Mutating a minibinder against a MaoC-like domain

The target is a MaoC-like domain-containing protein from Trypanosomatidae.

Target sequence: MSSELAPLVIRVGSRVTRAVHITQENVTTFGDVIDDHNPIHSDSEAAKAAGFPATICYGMYAGSLFSGLMAKEMPGPGTVYLSQNLRFTAPVFVGDDVEVMAEVSQFRRDKGLISLSTTVQKMDPSTGKTVVCVEGSAVVMNKTVQFEGESDWSVKK

Starting binder: RTPIEQLAADIFQALERGESLEALVRIVRRFGRRHRVYQPEVEQVIAELREAEGDPSMVKRLLTEFLFALFSIARDLQ

A model of the two together, with the target as the first chain:
């Protein structure tokens, strides 16, 4: 699999996903980078005392996973992240497997602007139901992708 | 509960109990027989599972990715 394939084509509804396993190592590294050492993220006894069944992932770490997905997959290299709103709707724990998803909701071909819905979800092992853990939307810019179809983006209407 | 939700619960229960690879394959194959629209995914994950025998972390990863794929397909069919 290589980058010499045809240029990526973007349309409303274009979607990428990635399964990510949440490791303690990565959570701890993220905490060191952002200088957030709340023990609920690294100490299972502290997490238990706070009412969680396991060490809890930073909400901001889960939300940050959209950046890697977009840079590698869609819109791909050259993507500039412009904005992101996030809502944290369920906890993510160390050891969880999550699905990180981005789906194009609209675009402006003349500017290379792309609006995407962004979601992190997991499966509840007791029920098998999907649980949304992070929801939100992103606006990014990429001037190397091709756009297909129509989009009705209205800026500041 | 949807059939995919029930499948996910059955798989996670089997994983938690440490059930054999063949028990996991039986669960997945039974689902494929009952829900033919997902047969290509079922056949692919069964093949991948057999190649991952003896690696419990890889088996769990493959089954998790398979389940996410099924949810995605079901969403697209609506």
């Amino acid at each position: 699999m290589s980058s010499e394939l045809a240029p990526l084509v973007i349309r409303v509804g274009s979607r990428v996903t990635r399964a990510v396993h949440i490791t303690q190592e990565n959570v701890t590294t993220f905490g060191d980078v952002i200088d957030d050492h709340n023990p609920i993220h690294s100490d299972s006894e502290a997490a238990k005392a706070a009412g969680f069944p396991a060490t809890i992932c930073y909400g901001m770490y889960a939300g940050s996973l959209f950046s890697g997905l977009m840079a590698k997959e869609m819109p791909g290299p050259g993507t500039v992240y412009l904005s992101q709103n996030l809502r944290f709707t369920a906890p993510v724990f160390v050891g969880d497997d999550v699905e990180v998803m981005a789906e194009v909701s609209q675009f402006r071909r003349d500017k290379g602007l792309i609006s995407l819905s962004t979601t992190v979800q997991k499966m509840d092992p007791s029920t098998g139901k999907t649980v949304v853990c992070v929801e939100g939307s992103a606006v990014v810019m990429n001037k190397t992708v091709q756009f297909e179809g129509e989009s009705d983006w209205s800026v500041k209407k | 509960r949807t059939p995919i939700e029930q499948l996910a619960a059955d798989i996670f229960q089997a994983l938690e109990r440490g059930e054999s690879l063949e028990a996991l394959v039986r669960i997945v194959r039974r689902f494929g027989r009952r829900h033919r629209v997902y047969q290509p995914e079922v056949e692919q994950v069964i093949a991948e599972l057999r190649e991952a025998e003896g690696d419990p972390s890889m088996v769990k990863r493959l089954l998790t990715e398979f389940l996410f794929a099924l949810f995605s397909i079901a969403r697209d069919l609506q």

All structures and outcomes here are computed predictions, with no experimental check.

Problem, round 1: Evaluate the effect of F68M+D76I on the template, meaning the best binder so far.

Solution: Predicted affinity falls sharply, and no reliable bound structure emerges. In the template's helix 4, F68 rests against target D97, V98, E99, K122 and M123, while D76 forms a salt bridge with target R15. Methionine gives up the broad ring and isoleucine the charge, so either could be responsible.

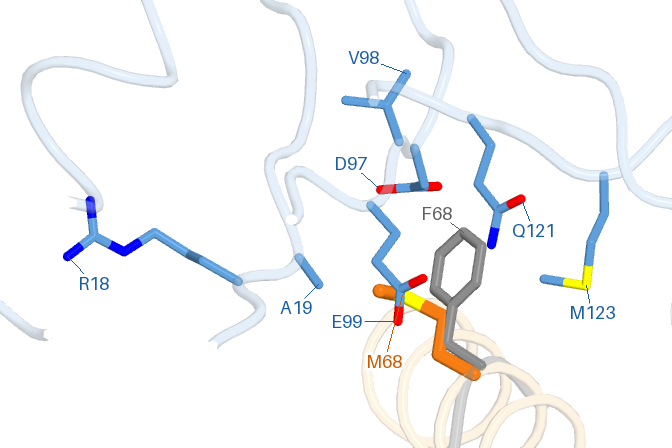
F68M overlaid on the template's pose near target D97, E99 and M123, with the old side chain gray, the new one orange and target residues blue. Here and below, any dashes link polar atoms that lie close in one sampled model; the text counts only contacts that most of the models share.

Problem, round 2: Does S72H give better affinity than the template has?

Solution: No, predicted affinity is about equal. S72, in helix 4, only grazes target R15. Histidine reaches target R15, E99 and M101 and hydrogen-bonds to E99, while binder F68 adds contact with target Q121. The extra contacts bring no clear benefit, and the template stays.

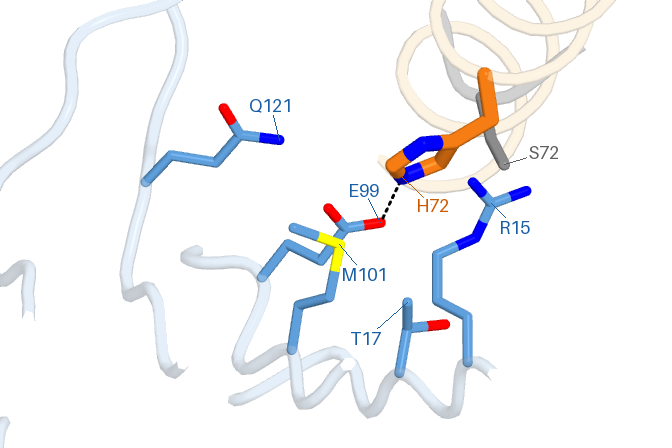
S72H beside target R15, E99 and M101.

Problem, round 3: K60H: keep or toss, binding-wise?

Solution: Toss; predicted binding is far worse, with no dependable placement on the target. K60, in helix 4, just brushes target G95 and D97. A long, positive lysine may suit acidic D97 better than a mostly neutral histidine, though so light a contact hardly explains the size of the loss.

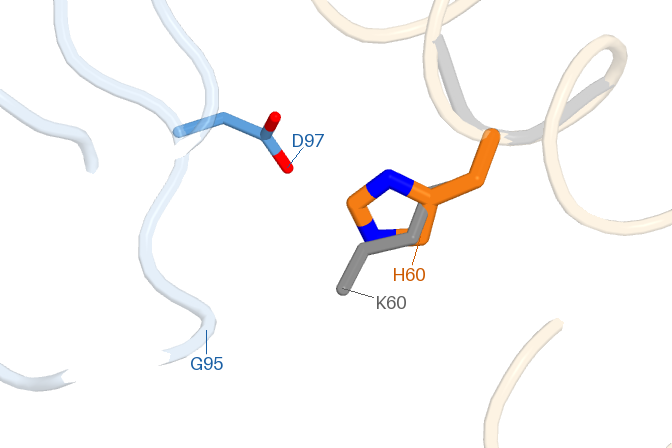
K60H overlaid on the template's pose near target G95 and D97.

Problem, round 4: True or false: the E5S variant would outbind the template.

Solution: False, it is predicted to do far worse, and its position on the target becomes uncertain. E5, in helix 1, lies against target loop-side residues G128 and K129. Serine lacks both the reach and the negative charge that probably suit this lysine.

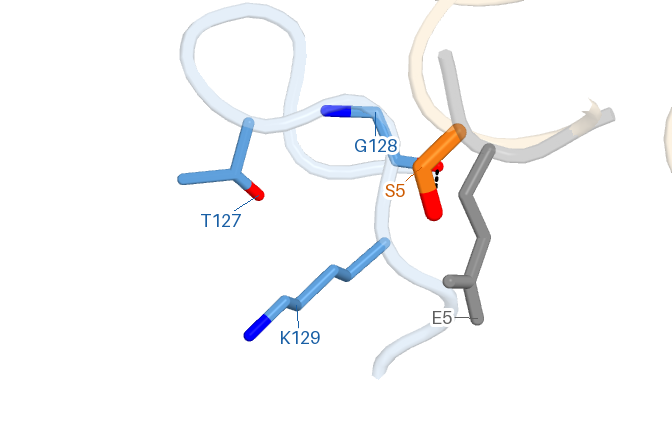
E5S beside target T127, G128 and K129.

Problem, round 5: Evaluate the effect of L7F on affinity.

Solution: Modelled affinity drops steeply, with no trustworthy complex. L7, in helix 1, has no lasting contact with the target, so the interface offers no explanation. The bulkier ring might disturb the binder's own packing.

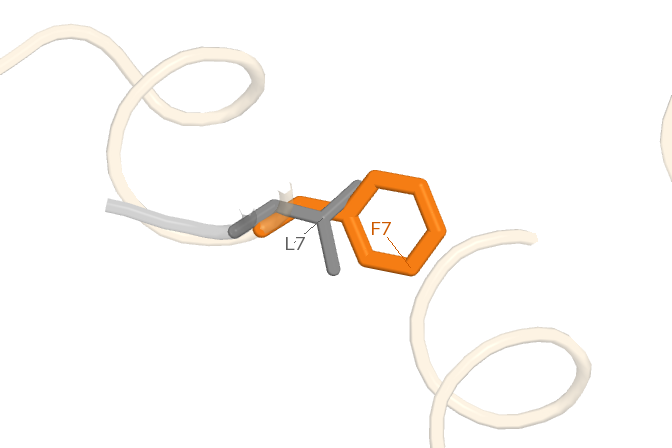
L7F, with no target residue near enough to draw.

Problem, round 6: Does F12Y improve on the template's affinity?

Solution: No, predicted affinity is much poorer, and the binding mode is unresolved. F12, in helix 1, sits against target M123 and P125. Tyrosine adds only a hydroxyl, which may be unwelcome beside these nonpolar side chains.

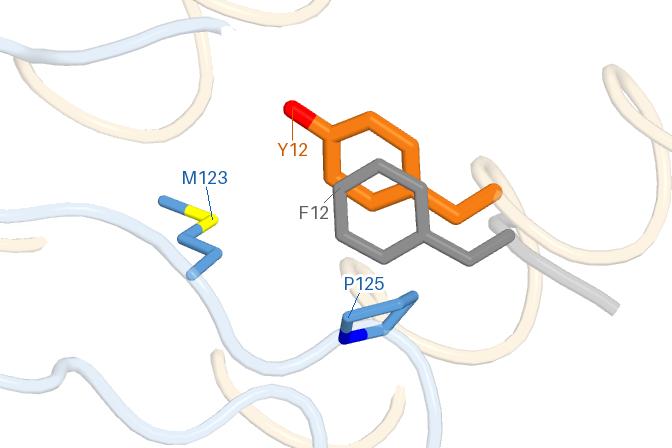
F12Y beside target M123 and P125.

Problem, round 7: E5S+F12L: keep or toss?

Solution: Toss; computed binding worsens greatly, without a credible docked structure. The pair shortens the side chain facing target G128 and K129 and removes the ring facing M123 and P125. E5S alone already causes a large loss, so little can be concluded about leucine.

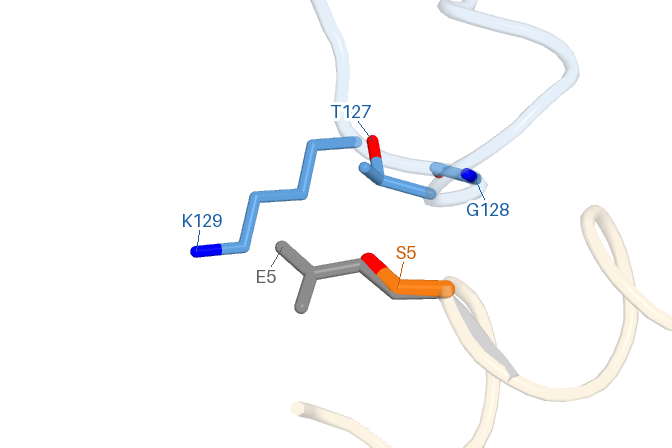
E5S overlaid on the template's pose near target T127, G128 and K129.

Problem, round 8: True or false: E5M would outperform the template in binding.

Solution: False, it is expected to fall far short, and no placement is convincing. Methionine is about as long as the glutamate lying against target G128 and K129, but is uncharged. Taken with E5S, this suggests that length alone cannot replace the acid.

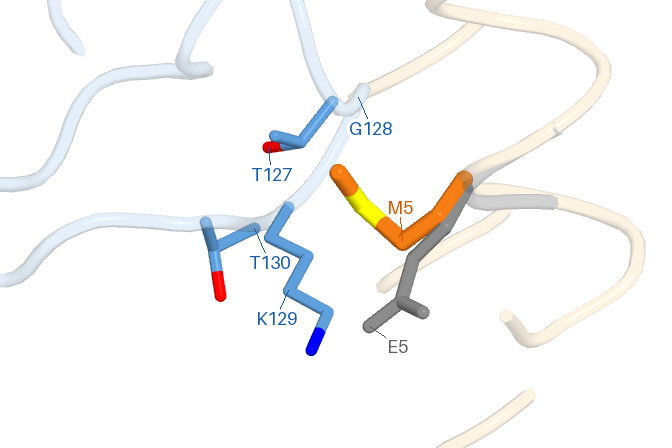
E5M overlaid on the template's pose near target G128, K129 and T130.

Problem, round 9: Evaluate the effect of A9V+F71K on affinity.

Solution: Predicted affinity rises greatly, and this variant becomes the template. In helix 1, V9 touches target T127 as alanine did, with a larger side chain. In helix 4, F71 lay against target M123 and T130. K71 keeps the M123 contact and hydrogen-bonds to T130 and the backbone of G128. Lysine plausibly fits because its hydrocarbon stem can cover methionine while its amine reaches polar partners.

Elsewhere, binder E5 gains a salt bridge with target K129, binder R1 loses its contact and hydrogen bond with target T127, and binder A8 leaves target G128. Neither mutation is tested alone, so the credit belongs to the pair.

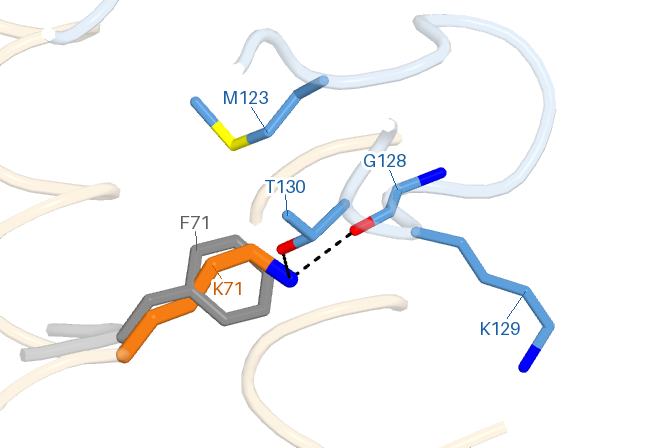
F71K beside target M123, G128, K129 and T130.

Problem, round 10: Does F68R give better affinity than the template has?

Solution: No, modelled affinity is far poorer, with no reliable bound arrangement. F68 now covers target V98, E99, Q121, K122 and M123. Arginine might seem a partner for E99, but this stretch of strands appears to prefer a flat, nonpolar ring to a flexible, charged chain.

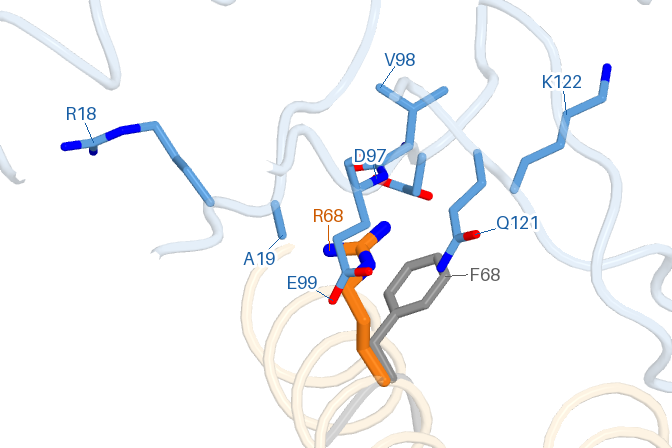
F68R overlaid on the template's pose near target V98, E99, Q121 and K122.

Problem, round 11: F68R+K71Q: keep or toss?

Solution: Toss; predicted binding is much worse, and the complex is again uncertain. Besides removing the F68 ring, the pair replaces the lysine that bonds to target G128 and T130 with a shorter, neutral glutamine. F68R is damaging by itself, so the effect of K71Q is unknown.

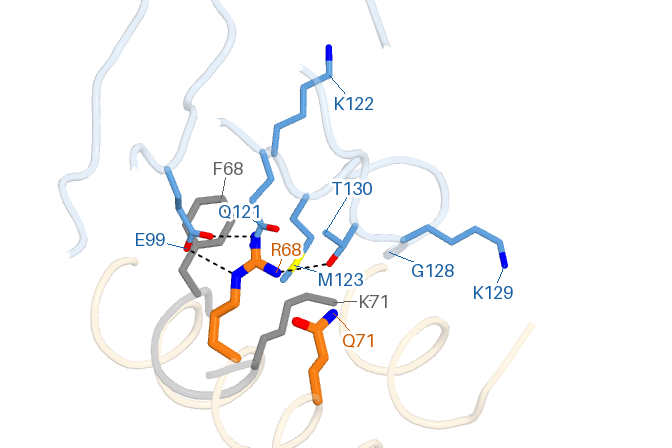
F68R+K71Q beside target E99, Q121, M123, G128 and T130.

Problem, round 12: True or false: the E5H variant would outbind the template.

Solution: False, it is predicted to underperform. Histidine still touches target G128 and K129 but loses glutamate's salt bridge to K129. The bridge from binder R75 to target E103 also disappears. Charge again seems to matter at position 5.

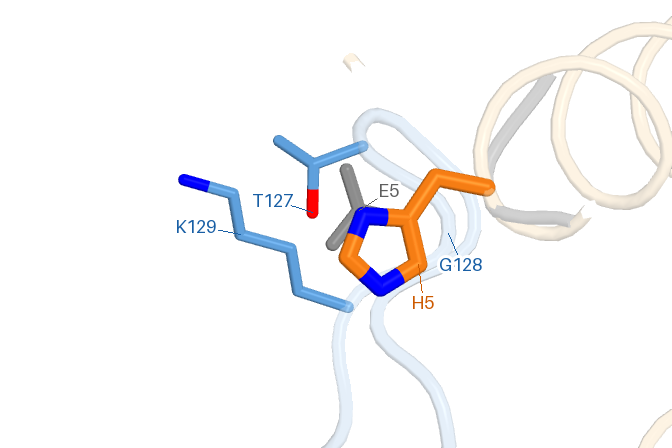
E5H beside target T127, G128 and K129.

Problem, round 13: Evaluate the effect of E5R+F12Y on affinity.

Solution: Computed affinity decreases sharply. R5 still touches target G128 and K129, but the salt bridge gives way to two positive charges close together. Y12 keeps target P125 and loses M123. Both changes look unfavorable, and their shares cannot be separated.

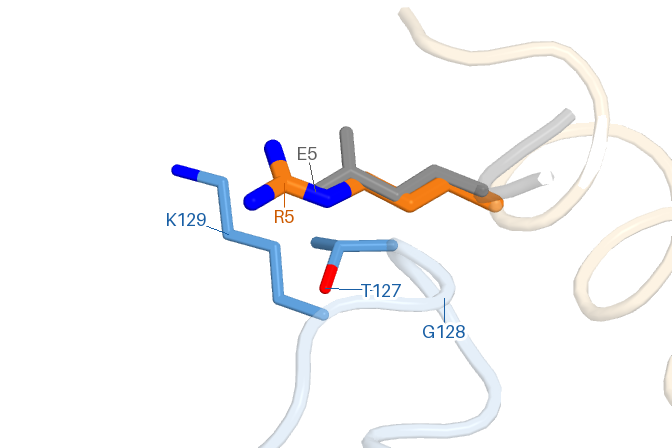
E5R beside target T127, G128 and K129.

Problem, round 14: Does R75H improve on the template's affinity?

Solution: No, predicted affinity is poorer. R75, in helix 4, sits near the like-charged target R15 but forms a salt bridge with target E103. The shorter histidine makes no consistent target contact, which suggests that the bridge is worth more than the repulsion costs.

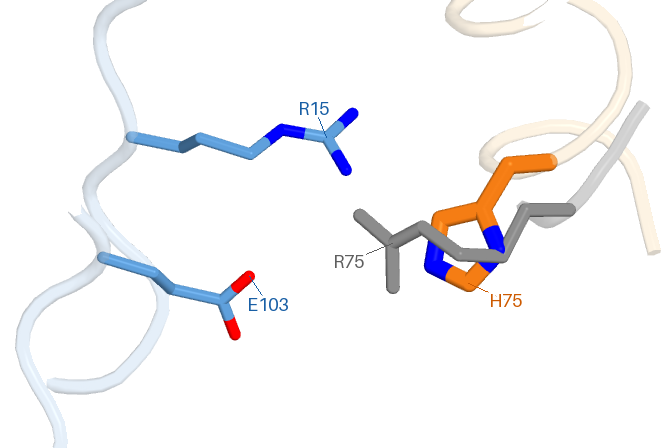
R75H with target R15 and E103.

Problem, round 15: S72H on the current template: keep or toss?

Solution: Keep; predicted binding improves, and this becomes the template. S72 here hydrogen-bonds to target R15. Histidine trades that for contact with target R15, E99 and M101 and a hydrogen bond to E99, and binder D76 regains its salt bridge with R15. Binder E5 loses its packing against target K129, as does F68 against V98.

A polar ring probably suits this mix of charged and nonpolar neighbors. Yet it makes the same contacts in round 2 without a gain, so its value apparently depends on the presence of A9V+F71K.

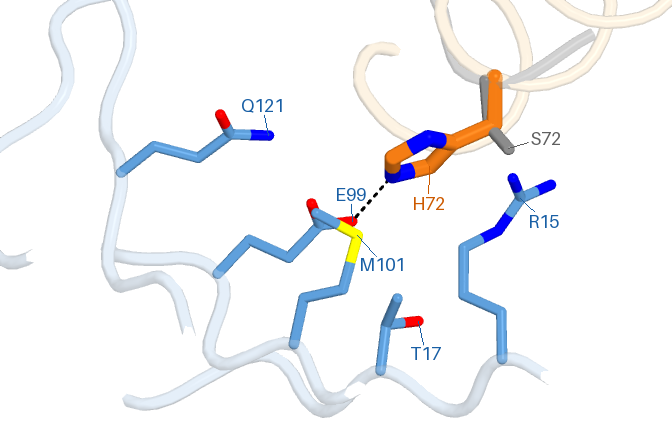
S72H beside target R15, T17, E99 and M101.

Problem, round 16: True or false: V28T+P40R would outperform the template in binding.

Solution: False, the two are predicted to roughly tie. Position 28 in helix 2 and position 40 in helix 3 make no persistent target contact before or after, which likely explains the tolerance. The template stays.

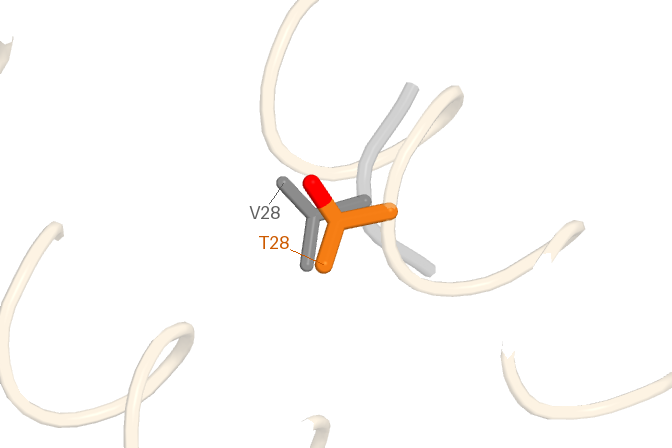
V28T, with no target residue near enough to draw.

Problem, round 17: Evaluate the effect of G32S on affinity.

Solution: There is no discernible effect on predicted affinity. Neither glycine nor serine at this helix 2 position engages the target steadily, and the mutation is not carried forward.

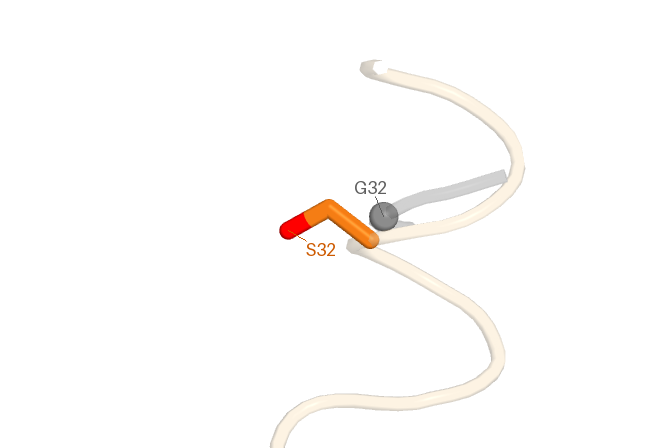
G32S, with no target residue near enough to draw.

Problem, round 18: Does E5D+F12M give better affinity than the template has?

Solution: No, modelled affinity is poorer. D5 keeps the salt bridge with target K129 and packs against both G128 and K129. M12 still touches target M123 and P125, and binder R1 gains contact with target T127. With the partners preserved, the contacts do not explain the loss. The shorter acid or the missing ring may fit less well.

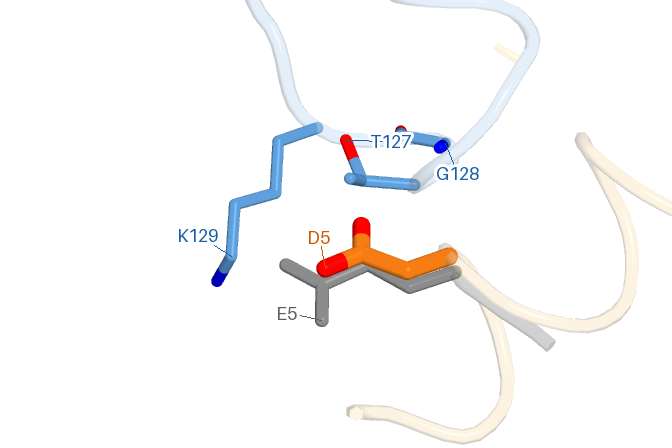
E5D beside target T127, G128 and K129.

The best design overall is the round 15 template, carrying A9V+F71K+S72H. Its interface is modelled with confidence, and it is predicted to bind far better than the starting binder.

Final binder: RTPIEQLAVDIFQALERGESLEALVRIVRRFGRRHRVYQPEVEQVIAELREAEGDPSMVKRLLTEFLFALKHIARDLQ

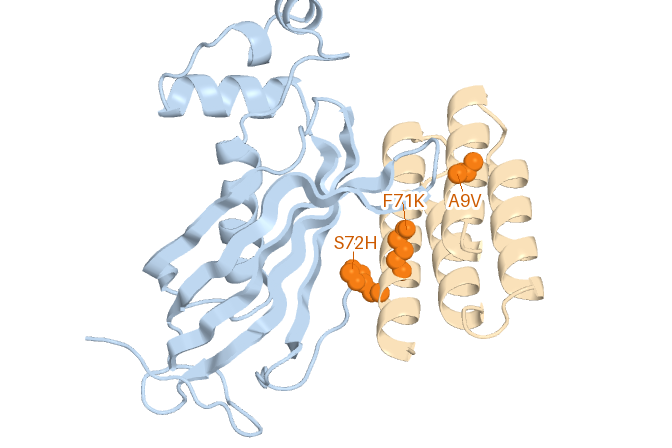
The final complex, with the target pale blue, the binder pale orange and side chains that differ from the start as orange spheres.

The predictions favor a binder that surrounds target M123 with nonpolar surface from F12, L67, F68 and the stem of K71. Phenylalanine is preferred at 12 and 68, and lysine at 71 also bonds to the backbone of target G128. That lysine is favored together with V9 against target T127, and in their company histidine at 72 is favored against target R15, E99 and M101.

Around this center, the predictions favor matched charges: binder E5 with target K129, K60 with D97, R75 with E103 and D76 with R15, although D76 is never changed alone. They argue against uncharged residues at 5, tyrosine at 12, arginine at 68 and histidine at 60 or 75. Away from the target, the changes tried at 28, 32 and 40 make little predicted difference, but phenylalanine at 7 is best avoided.